Biochemist: The target is a HAD family hydrolase from Bacillota: MTKLYLDCDGVILDTINMSYKMIKNKGLTNEKDIEYFYKNLSWEELIIEAGEINNSIEKIKELTKVYDVEILTHVNSDGEIIAKLNYFKEVLPEVKVVAVTKEIRKADAVDPKGNILVDDFLGNLDYWHEKGGISIKFSDSGKECIYQTITDLSELLKLKS

The starting design is a 63-residue minibinder: MRKKYRYRVLRVEPDPGAGSGTVRLILEAIDPDDGDPTTSSVVFPSEELARRFAAELERRARR

Co-folded model of the target and the binder:
């Protein structure tokens, strides 16, 4: 089966949007205050508040039937790592999670060649593509980019047919 | 009842493809209900950061 790497934030979990709402609600505007917010953020609470994007977990269960699925997520704290490991062990216990600290590019942490990365951040997709991977953009806005773009994980099932 | 997972480091591997000094921790959930555990991994830029995380895992497992 083809290996499919799925980003977590902004693809599976609505954590990016929820964190922006939290920042806006707190009135945080400068980089130092925002950095402090993220350093002190309870990821367990963020995951609960954010929830799934478009029933992503059910869709991933279907994708595991046709892809070798792994979660490939950047992390920036011990709390984020543990919260994500706990979450995915509960909801997708048979799916491997690869957590990578932000200093390390995703395509350096796993073998990208011939493998698919679905991610919402162009920087990750650019380097993945540069290293011989197949980059697919997950987008909530539909903005144009050079990669194949999807707005729903179920669209990946169409690629196997 | 909400389920809590404890992890142990199954092994520590150098990951030279990700750059010099990069370390991969292979983790296994310690859970009596988990009949067929799938491993996960965390990739750190140094052994020291990996050791600090392993210590944090152990501290959380005691709670």
């Amino acid at each position: 089966m083809t290996k499919l790497y799925l980003d977590c934030d902004g693809v599976i979990l609505d954590t990016i949007n929820m964190s922006y709402k939290m920042i806006k609600n707190k009135g945080l505007t400068n980089e130092k205050d925002i950095e402090y917010f993220y350093k002190n953020l309870s990821w367990e609470e963020l995951i609960i508040e954010a929830g799934e994007i478009n029933n992503s977990i059910e869709k991933i269960k279907e994708l595991t039937k046709v892809y070798d699925v792994e979660i490939l997520t950047h992390v920036n704290s011990d709390g984020e790592i543990i919260a994500k490991l706990n979450y995915f062990k509960e909801v997708l216990p048979e799916v491997k999670v690869v957590a990578v600290t932000k200093e390390i590019r995703k395509a350096d942490a796993v073998d990208p060649k011939g493998n698919i990365l679905v991610d919402d951040f162009l920087g990750n997709l650019d380097y993945w593509h540069e290293k011989g991977g197949i980059s697919i953009k997950f987008s909530d806005s539909g903005k144009e980019c050079i990669y194949q773009t999807i707005t729903d994980l179920s669209e990946l099932l169409k690629l196997k047919s | 009842m909400r389920k809590k997972y404890r992890y142990r480091v199954l092994r520590v591997e150098p990951d030279p493809g990700a750059g010099s000094g990069t370390v991969r921790l292979i983790l296994e959930a310690i859970d009596p209900d988990d009949g067929d555990p799938t491993t996960s991994s965390v990739v750190f830029p140094s052994e020291e950061l990996a050791r600090r995380f392993a210590a944090e895992l152990e501290r959380r497992a005691r709670r």

Where do they meet?

Structural biologist: The binder's third strand pairs with the target strand running from Val97 to Thr101. Beside it, a target helix presents Asp78, Ile81 and Ile82 to the binder's helix, and Leu85, Asn86 and Lys89 to its sheet and loops. Every structure and outcome here is computed, with nothing measured at the bench. Each round mutates the binder and is compared with the reference, the best design so far.

Biochemist: The first round is Tyr5→Trp. How does it fare?

Structural biologist: It scores below the starting design. From a binder loop, Tyr5 lies against the target's Asn86, Lys89 and Glu90. Tryptophan keeps the first two but loses Glu90, so the larger ring may fit this polar surface less well.

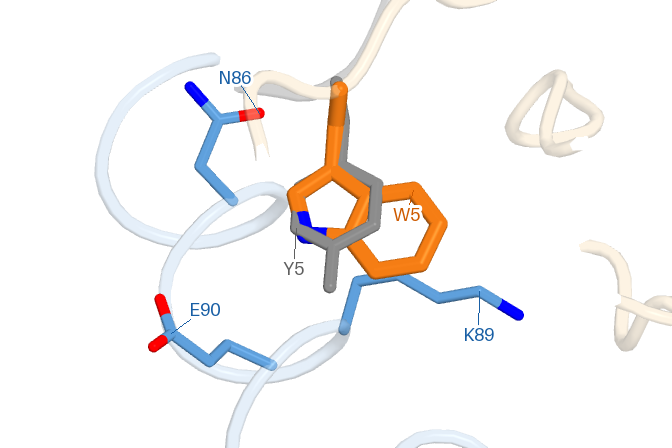
Tyr5→Trp beside Asn86, Lys89 and Glu90, with the old side chain gray, the new one orange and target residues blue. Dashes in these pictures mark polar contacts in a single prediction; the text follows the consensus of the predictions, so the two can differ.

Biochemist: And Thr38→Val?

Structural biologist: It comes out ahead in the prediction and becomes the reference. Both side chains rest on the target's Glu94 and Lys96, and replacing a hydroxyl with a methyl may suit their aliphatic stems. Elsewhere, binder Leu27 now meets target Leu85, and binder Asp31 forms a salt bridge with target Lys89.

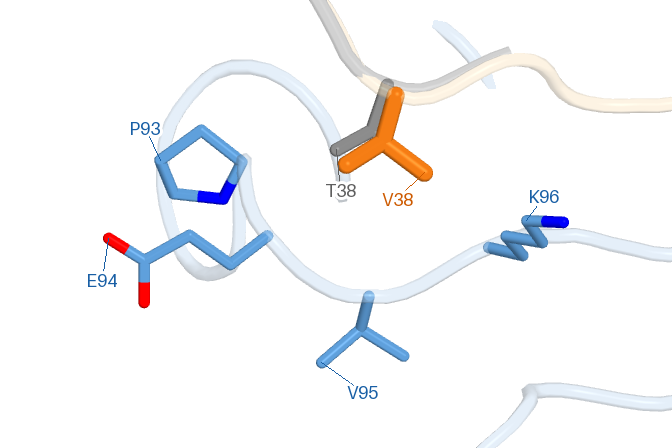
Thr38→Val against the target stretch from Pro93 to Lys96.

Biochemist: What about Ser41→Ala, in the third strand?

Structural biologist: It scores level with the reference, so serine stays. Position 41 hydrogen-bonds to the target's Val97 and Ala99 through its backbone, which alanine does equally well.

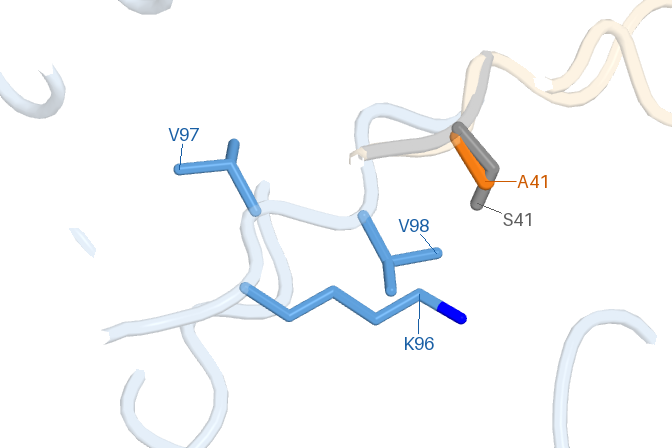
Ser41→Ala alongside target Lys96, Val97 and Val98.

Biochemist: Arg52→Asn together with Phe53→Ala?

Structural biologist: The pair comes out far behind. In the binder's helix, Phe53 covers the target's Asp78, Ile81 and Ile82, whereas alanine only grazes Asp78. Neither residue at 52 holds a contact. Uncovering the isoleucines is the likely cost, though the two mutations aren't separated.

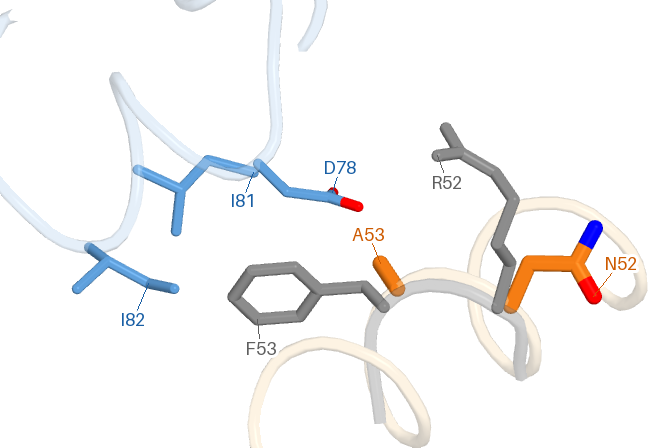
Phe53→Ala and Arg52→Asn, with target Asp78, Ile81 and Ile82.

Biochemist: How does Pro37→Ala do?

Structural biologist: It scores below the reference. The proline only brushes target Lys89, and alanine makes no lasting contact. The binder's Asp31 and Leu27 also lose their partners, so proline's rigidity may help position this loop.

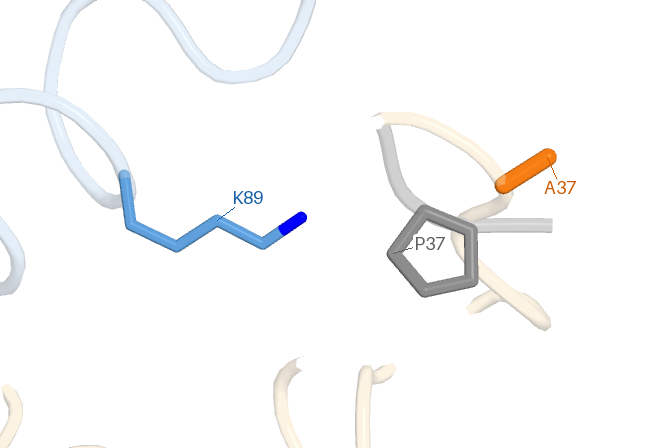
Pro37→Ala near target Lys89.

Biochemist: Arg52→Glu on its own?

Structural biologist: That ends up behind too. Neither side chain engages the target, so direct contacts don't explain it, although the Asp31 and Leu27 contacts vanish again. Extra negative charge on a helix facing target Asp78 is one possible reason.

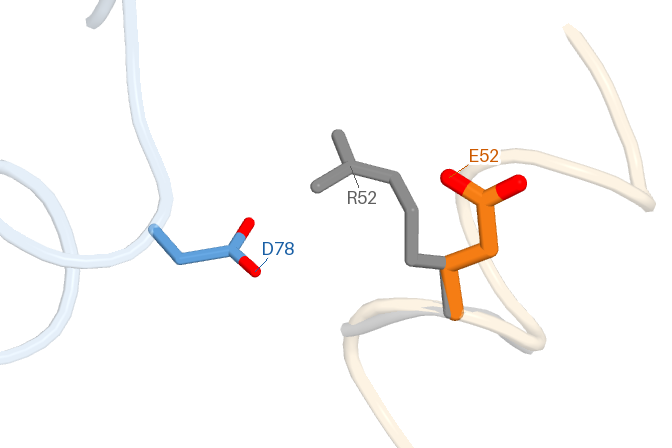
Arg52→Glu with target Asp78.

Biochemist: Next, Tyr5→Leu with Phe53→Ile.

Structural biologist: This falls far below the reference. Leu5 keeps tyrosine's neighbors but lacks the backbone hydrogen bond that Tyr5 makes to target Asn86 in the reference. Ile53 reaches the target's Asp78 and Ile81 but misses Ile82. Both aliphatic replacements give something up, and either could be responsible.

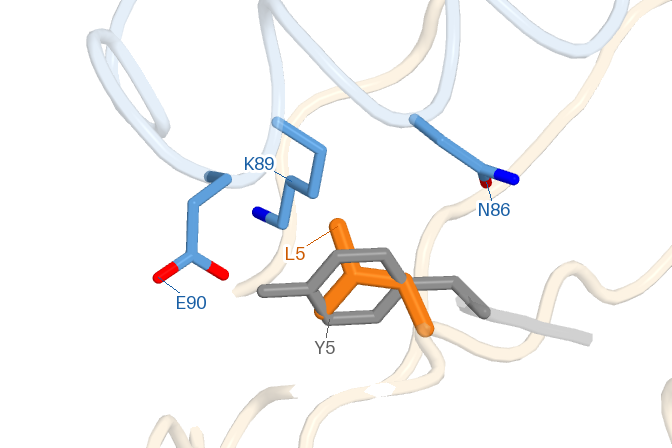
Tyr5→Leu beside target Asn86, Lys89 and Glu90.

Biochemist: Asp31→Gly and Pro37→Tyr?

Structural biologist: They come out behind in the prediction. Glycine removes Asp31's salt bridge to target Lys89, binder Asp34 loses its own bridge to that lysine, and Tyr37 finds no partner. Lost charge pairing and a looser loop are both plausible causes.

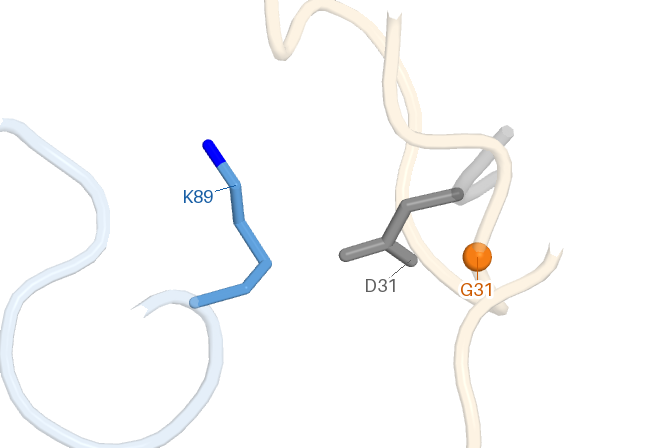
Asp31→Gly near target Lys89.

Biochemist: What happens with Arg24→Leu?

Structural biologist: It scores far below the reference. From the second strand, Arg24 hydrogen-bonds to the backbone of target Ala109. Leucine is shorter, has no side-chain donor and makes no stable contact. Since binder Tyr5 and Asp31 also lose bonds, the arginine probably helps anchor the whole pose.

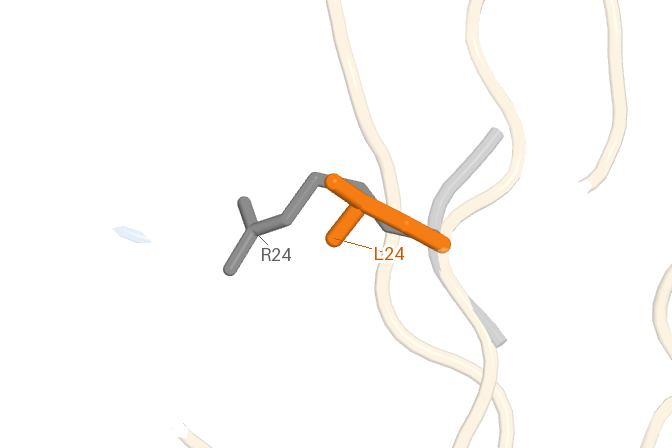
Arg24→Leu, with the old binder laid onto the new pose and no target residue close enough to be drawn.

Biochemist: And Tyr7→Ile with Gly17→Ala?

Structural biologist: That combination lands far behind. Tyr7, in the first strand, sits on target Leu85 and hydrogen-bonds to the backbone of Leu85 and Asn86, and to Asn86's side chain. Isoleucine keeps only the packing. Position 17 skims target Asp108 either way, so I suspect the missing tyrosine hydroxyl.

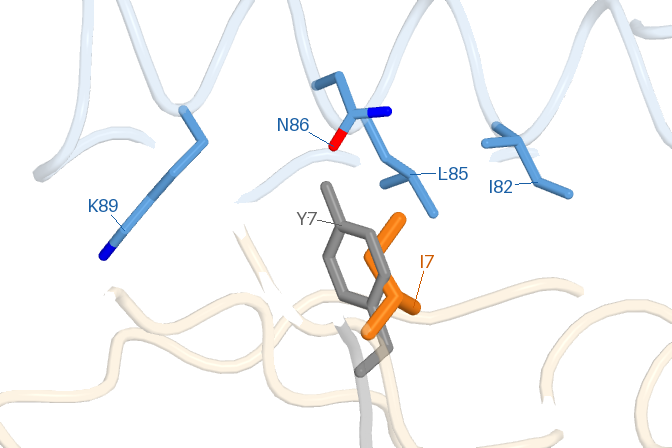
Tyr7→Ile facing target Ile82, Leu85, Asn86 and Lys89.

Biochemist: Lys4→Val plus Arg24→Tyr?

Structural biologist: The design scores below the reference. Valine gives up Lys4's salt bridge with target Glu44 and merely grazes target Asn86. Tyr24 preserves the hydrogen bond to target Ala109 and lies against it. That may be why the drop is smaller than with leucine, but each mutation's share is unknown.

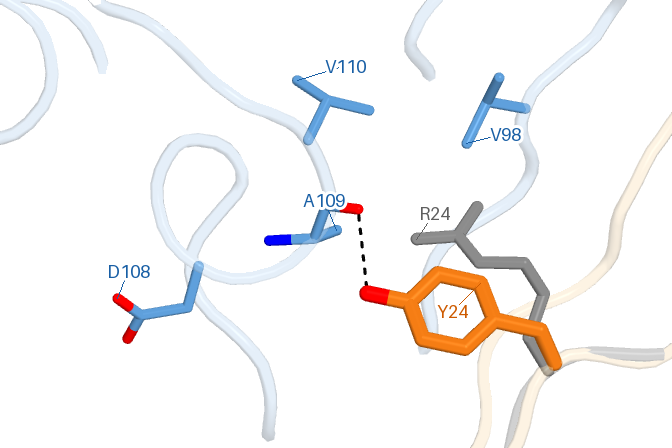
Arg24→Tyr among target Val98, Asp108, Ala109 and Val110.

Biochemist: How about Tyr5→Ser and Ala18→Lys?

Structural biologist: They come out behind. Serine hardly reaches the target's Ile82 and Asn86, and the neighboring binder residues rearrange: Lys4 and Arg6 bond to Asn86, while Tyr7 loses its bonds to the target backbone. Lys18 rests on target Asp108 as alanine does, with no salt bridge. Losing the ring seems the likelier cause.

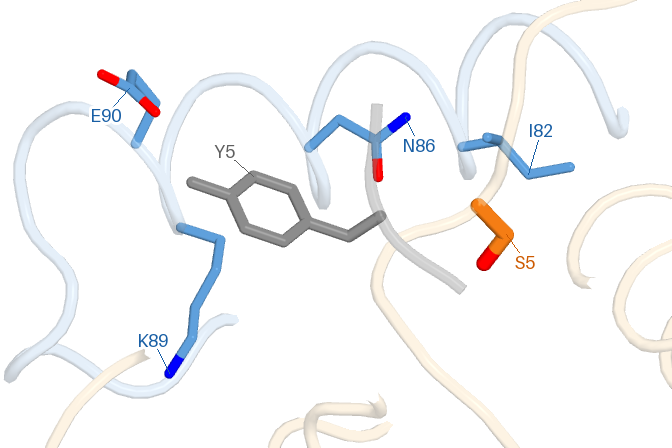
Tyr5→Ser with target Ile82, Asn86, Lys89 and Glu90.

Biochemist: Then Ser40→Gln with Pro45→Leu.

Structural biologist: The prediction puts them far behind. Ser40 touches target Val97 and hydrogen-bonds to its backbone; glutamine, perhaps too long, does neither. Just past that binder strand, Pro45 meets the target's Thr101 and Ile104, while leucine keeps only Thr101. Both ends of the strand pairing lose support at once.

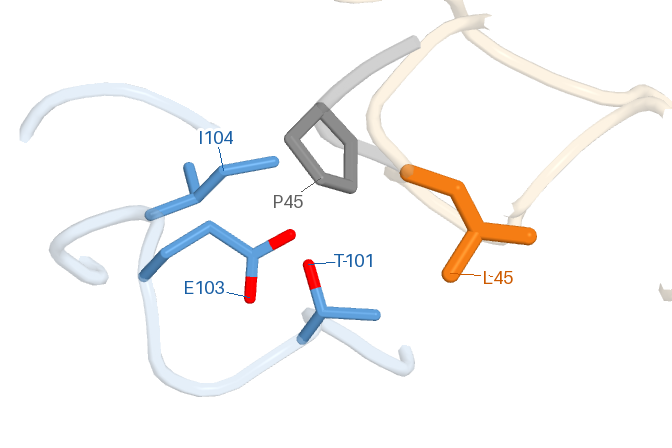
Pro45→Leu near target Thr101, Glu103 and Ile104.

Biochemist: Gly17→Ala with Thr22→Ala?

Structural biologist: This scores above the reference and replaces it. Ala17 still only skims target Asp108, and Ala22 drops threonine's faint contact with target Ile104. Between them, binder Ala18 shifts its packing from Asp108 to Ile104, and farther off binder Arg2 meets target Ile48. The loop may settle better, but neither mutation can claim the gain alone.

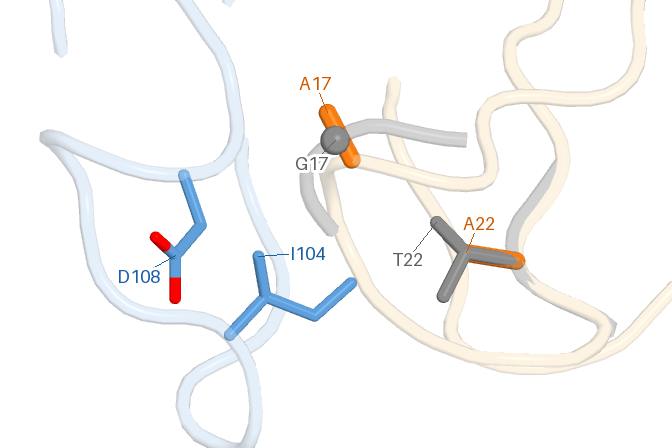
Gly17→Ala and Thr22→Ala, with target Ile104 and Asp108.

Biochemist: From there, Ala17→Leu and Asp31→Glu?

Structural biologist: They score below the new reference. Leucine gains nothing at target Asp108. Glu31 keeps the charge yet loses the salt bridge to target Lys89, as does binder Asp34, while binder Asp36 picks one up. Side-chain length may matter here as well as charge.

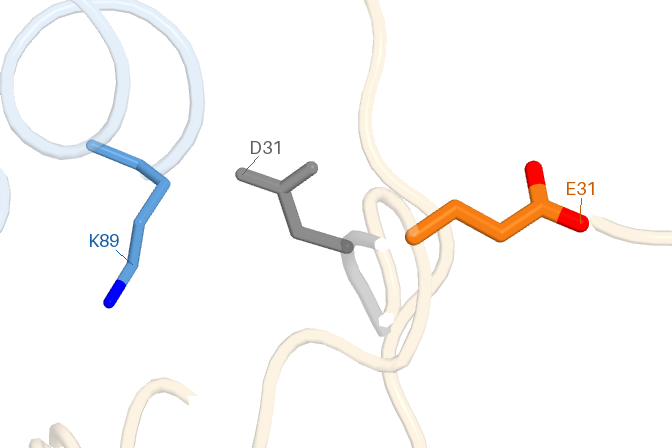
Asp31→Glu near target Lys89.

Biochemist: What does Ser40→Asn do?

Structural biologist: It roughly ties, and serine is kept. Asparagine retains the packing and hydrogen bond to target Val97 and also touches target Leu85, while binder Leu27 loses that contact. A short polar side chain apparently suffices.

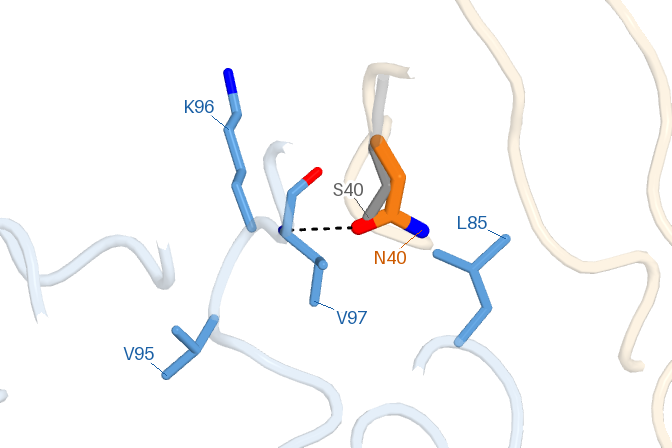
Ser40→Asn with target Leu85, Val95, Lys96 and Val97.

Biochemist: And Phe44→Leu?

Structural biologist: It comes out behind. Phe44 extends from the third strand onto the target's Ile81 and Thr101. Leucine loses Ile81 and only brushes Thr101 and Ile104, so it is probably too small to fill that space.

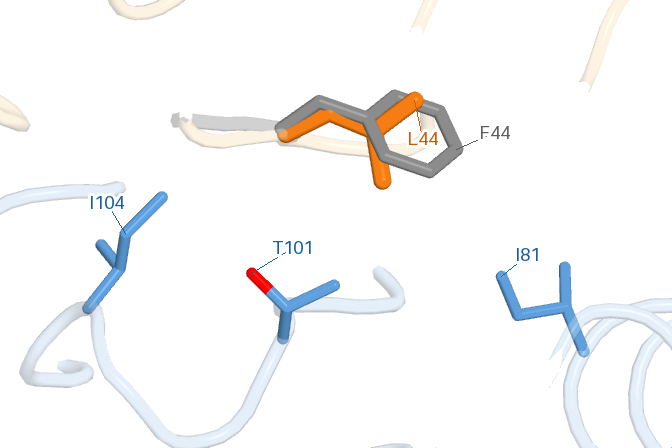
Phe44→Leu with target Ile81, Thr101 and Ile104.

Biochemist: Ser41→Ala again, on the current reference?

Structural biologist: Once more it scores about even and isn't adopted. The backbone bonds to target Val97 and Ala99 persist. Binder Leu27 loses target Leu85 without a clear penalty, which cautions against blaming that contact for other losses.

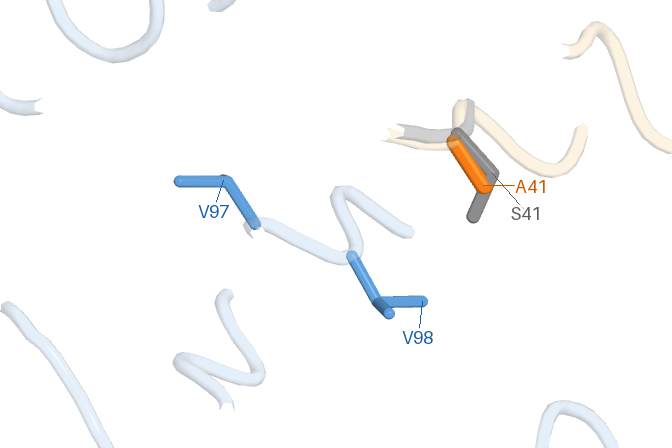
Ser41→Ala beside target Val97 and Val98.

Biochemist: Arg24→Glu with Phe53→Glu?

Structural biologist: They score far below the reference. Glu24 cannot donate the hydrogen bond to target Ala109 and only grazes target Lys96. Glu53 keeps the target's Asp78 and Ile81 but loses Ile82, and it sets a negative charge close to that aspartate. Both changes probably contribute.

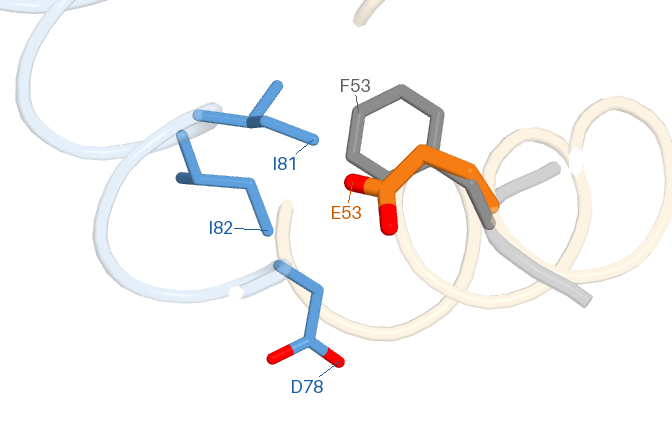
Phe53→Glu facing target Asp78, Ile81 and Ile82.

Biochemist: Which design is best overall?

Structural biologist: The one carrying Thr38→Val, Gly17→Ala and Thr22→Ala. It comes out far ahead of the start, with a confidently predicted interface: MRKKYRYRVLRVEPDPAAGSGAVRLILEAIDPDDGDPVTSSVVFPSEELARRFAAELERRARR

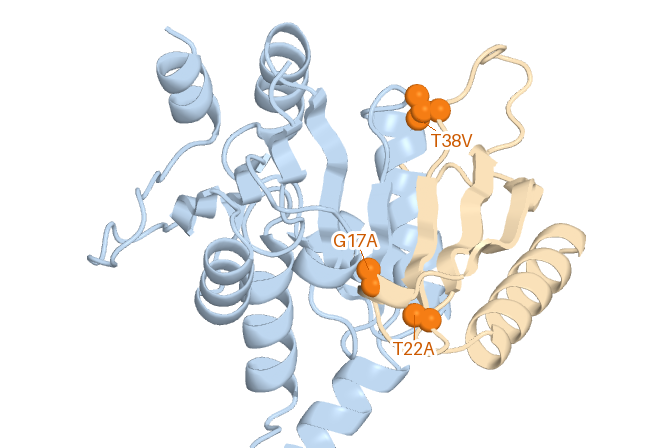
The final complex, target pale blue and binder pale orange, with side chains that differ from the start as orange spheres.

Biochemist: So what does this target want from a binder?

Structural biologist: The predictions favor a binder strand paired through its backbone with target Val97, Ala99 and Thr101, with serine or asparagine at binder position 40 and serine or alanine at 41. Beside it, they favor the large hydrophobic rings of Phe44 and Phe53 over the target's Ile81 and Ile82, and Tyr5 and Tyr7 along the target helix around Asn86.

At the edges, they favor a long hydrogen-bond donor, Arg24, for the backbone of target Ala109, and aspartates at 31 and 34 for target Lys89, with Pro37 kept nearby. The gains come from modest changes: valine at 38, and alanines at 17 and 22 taken together.

Designs tend to fall behind when they shrink the aromatic residues, enlarge Tyr5, remove the donors at 7 or 24, or add acids to the helix facing target Asp78. Several of those lessons rest on paired mutations, and whether any of these designs really binds remains unknown.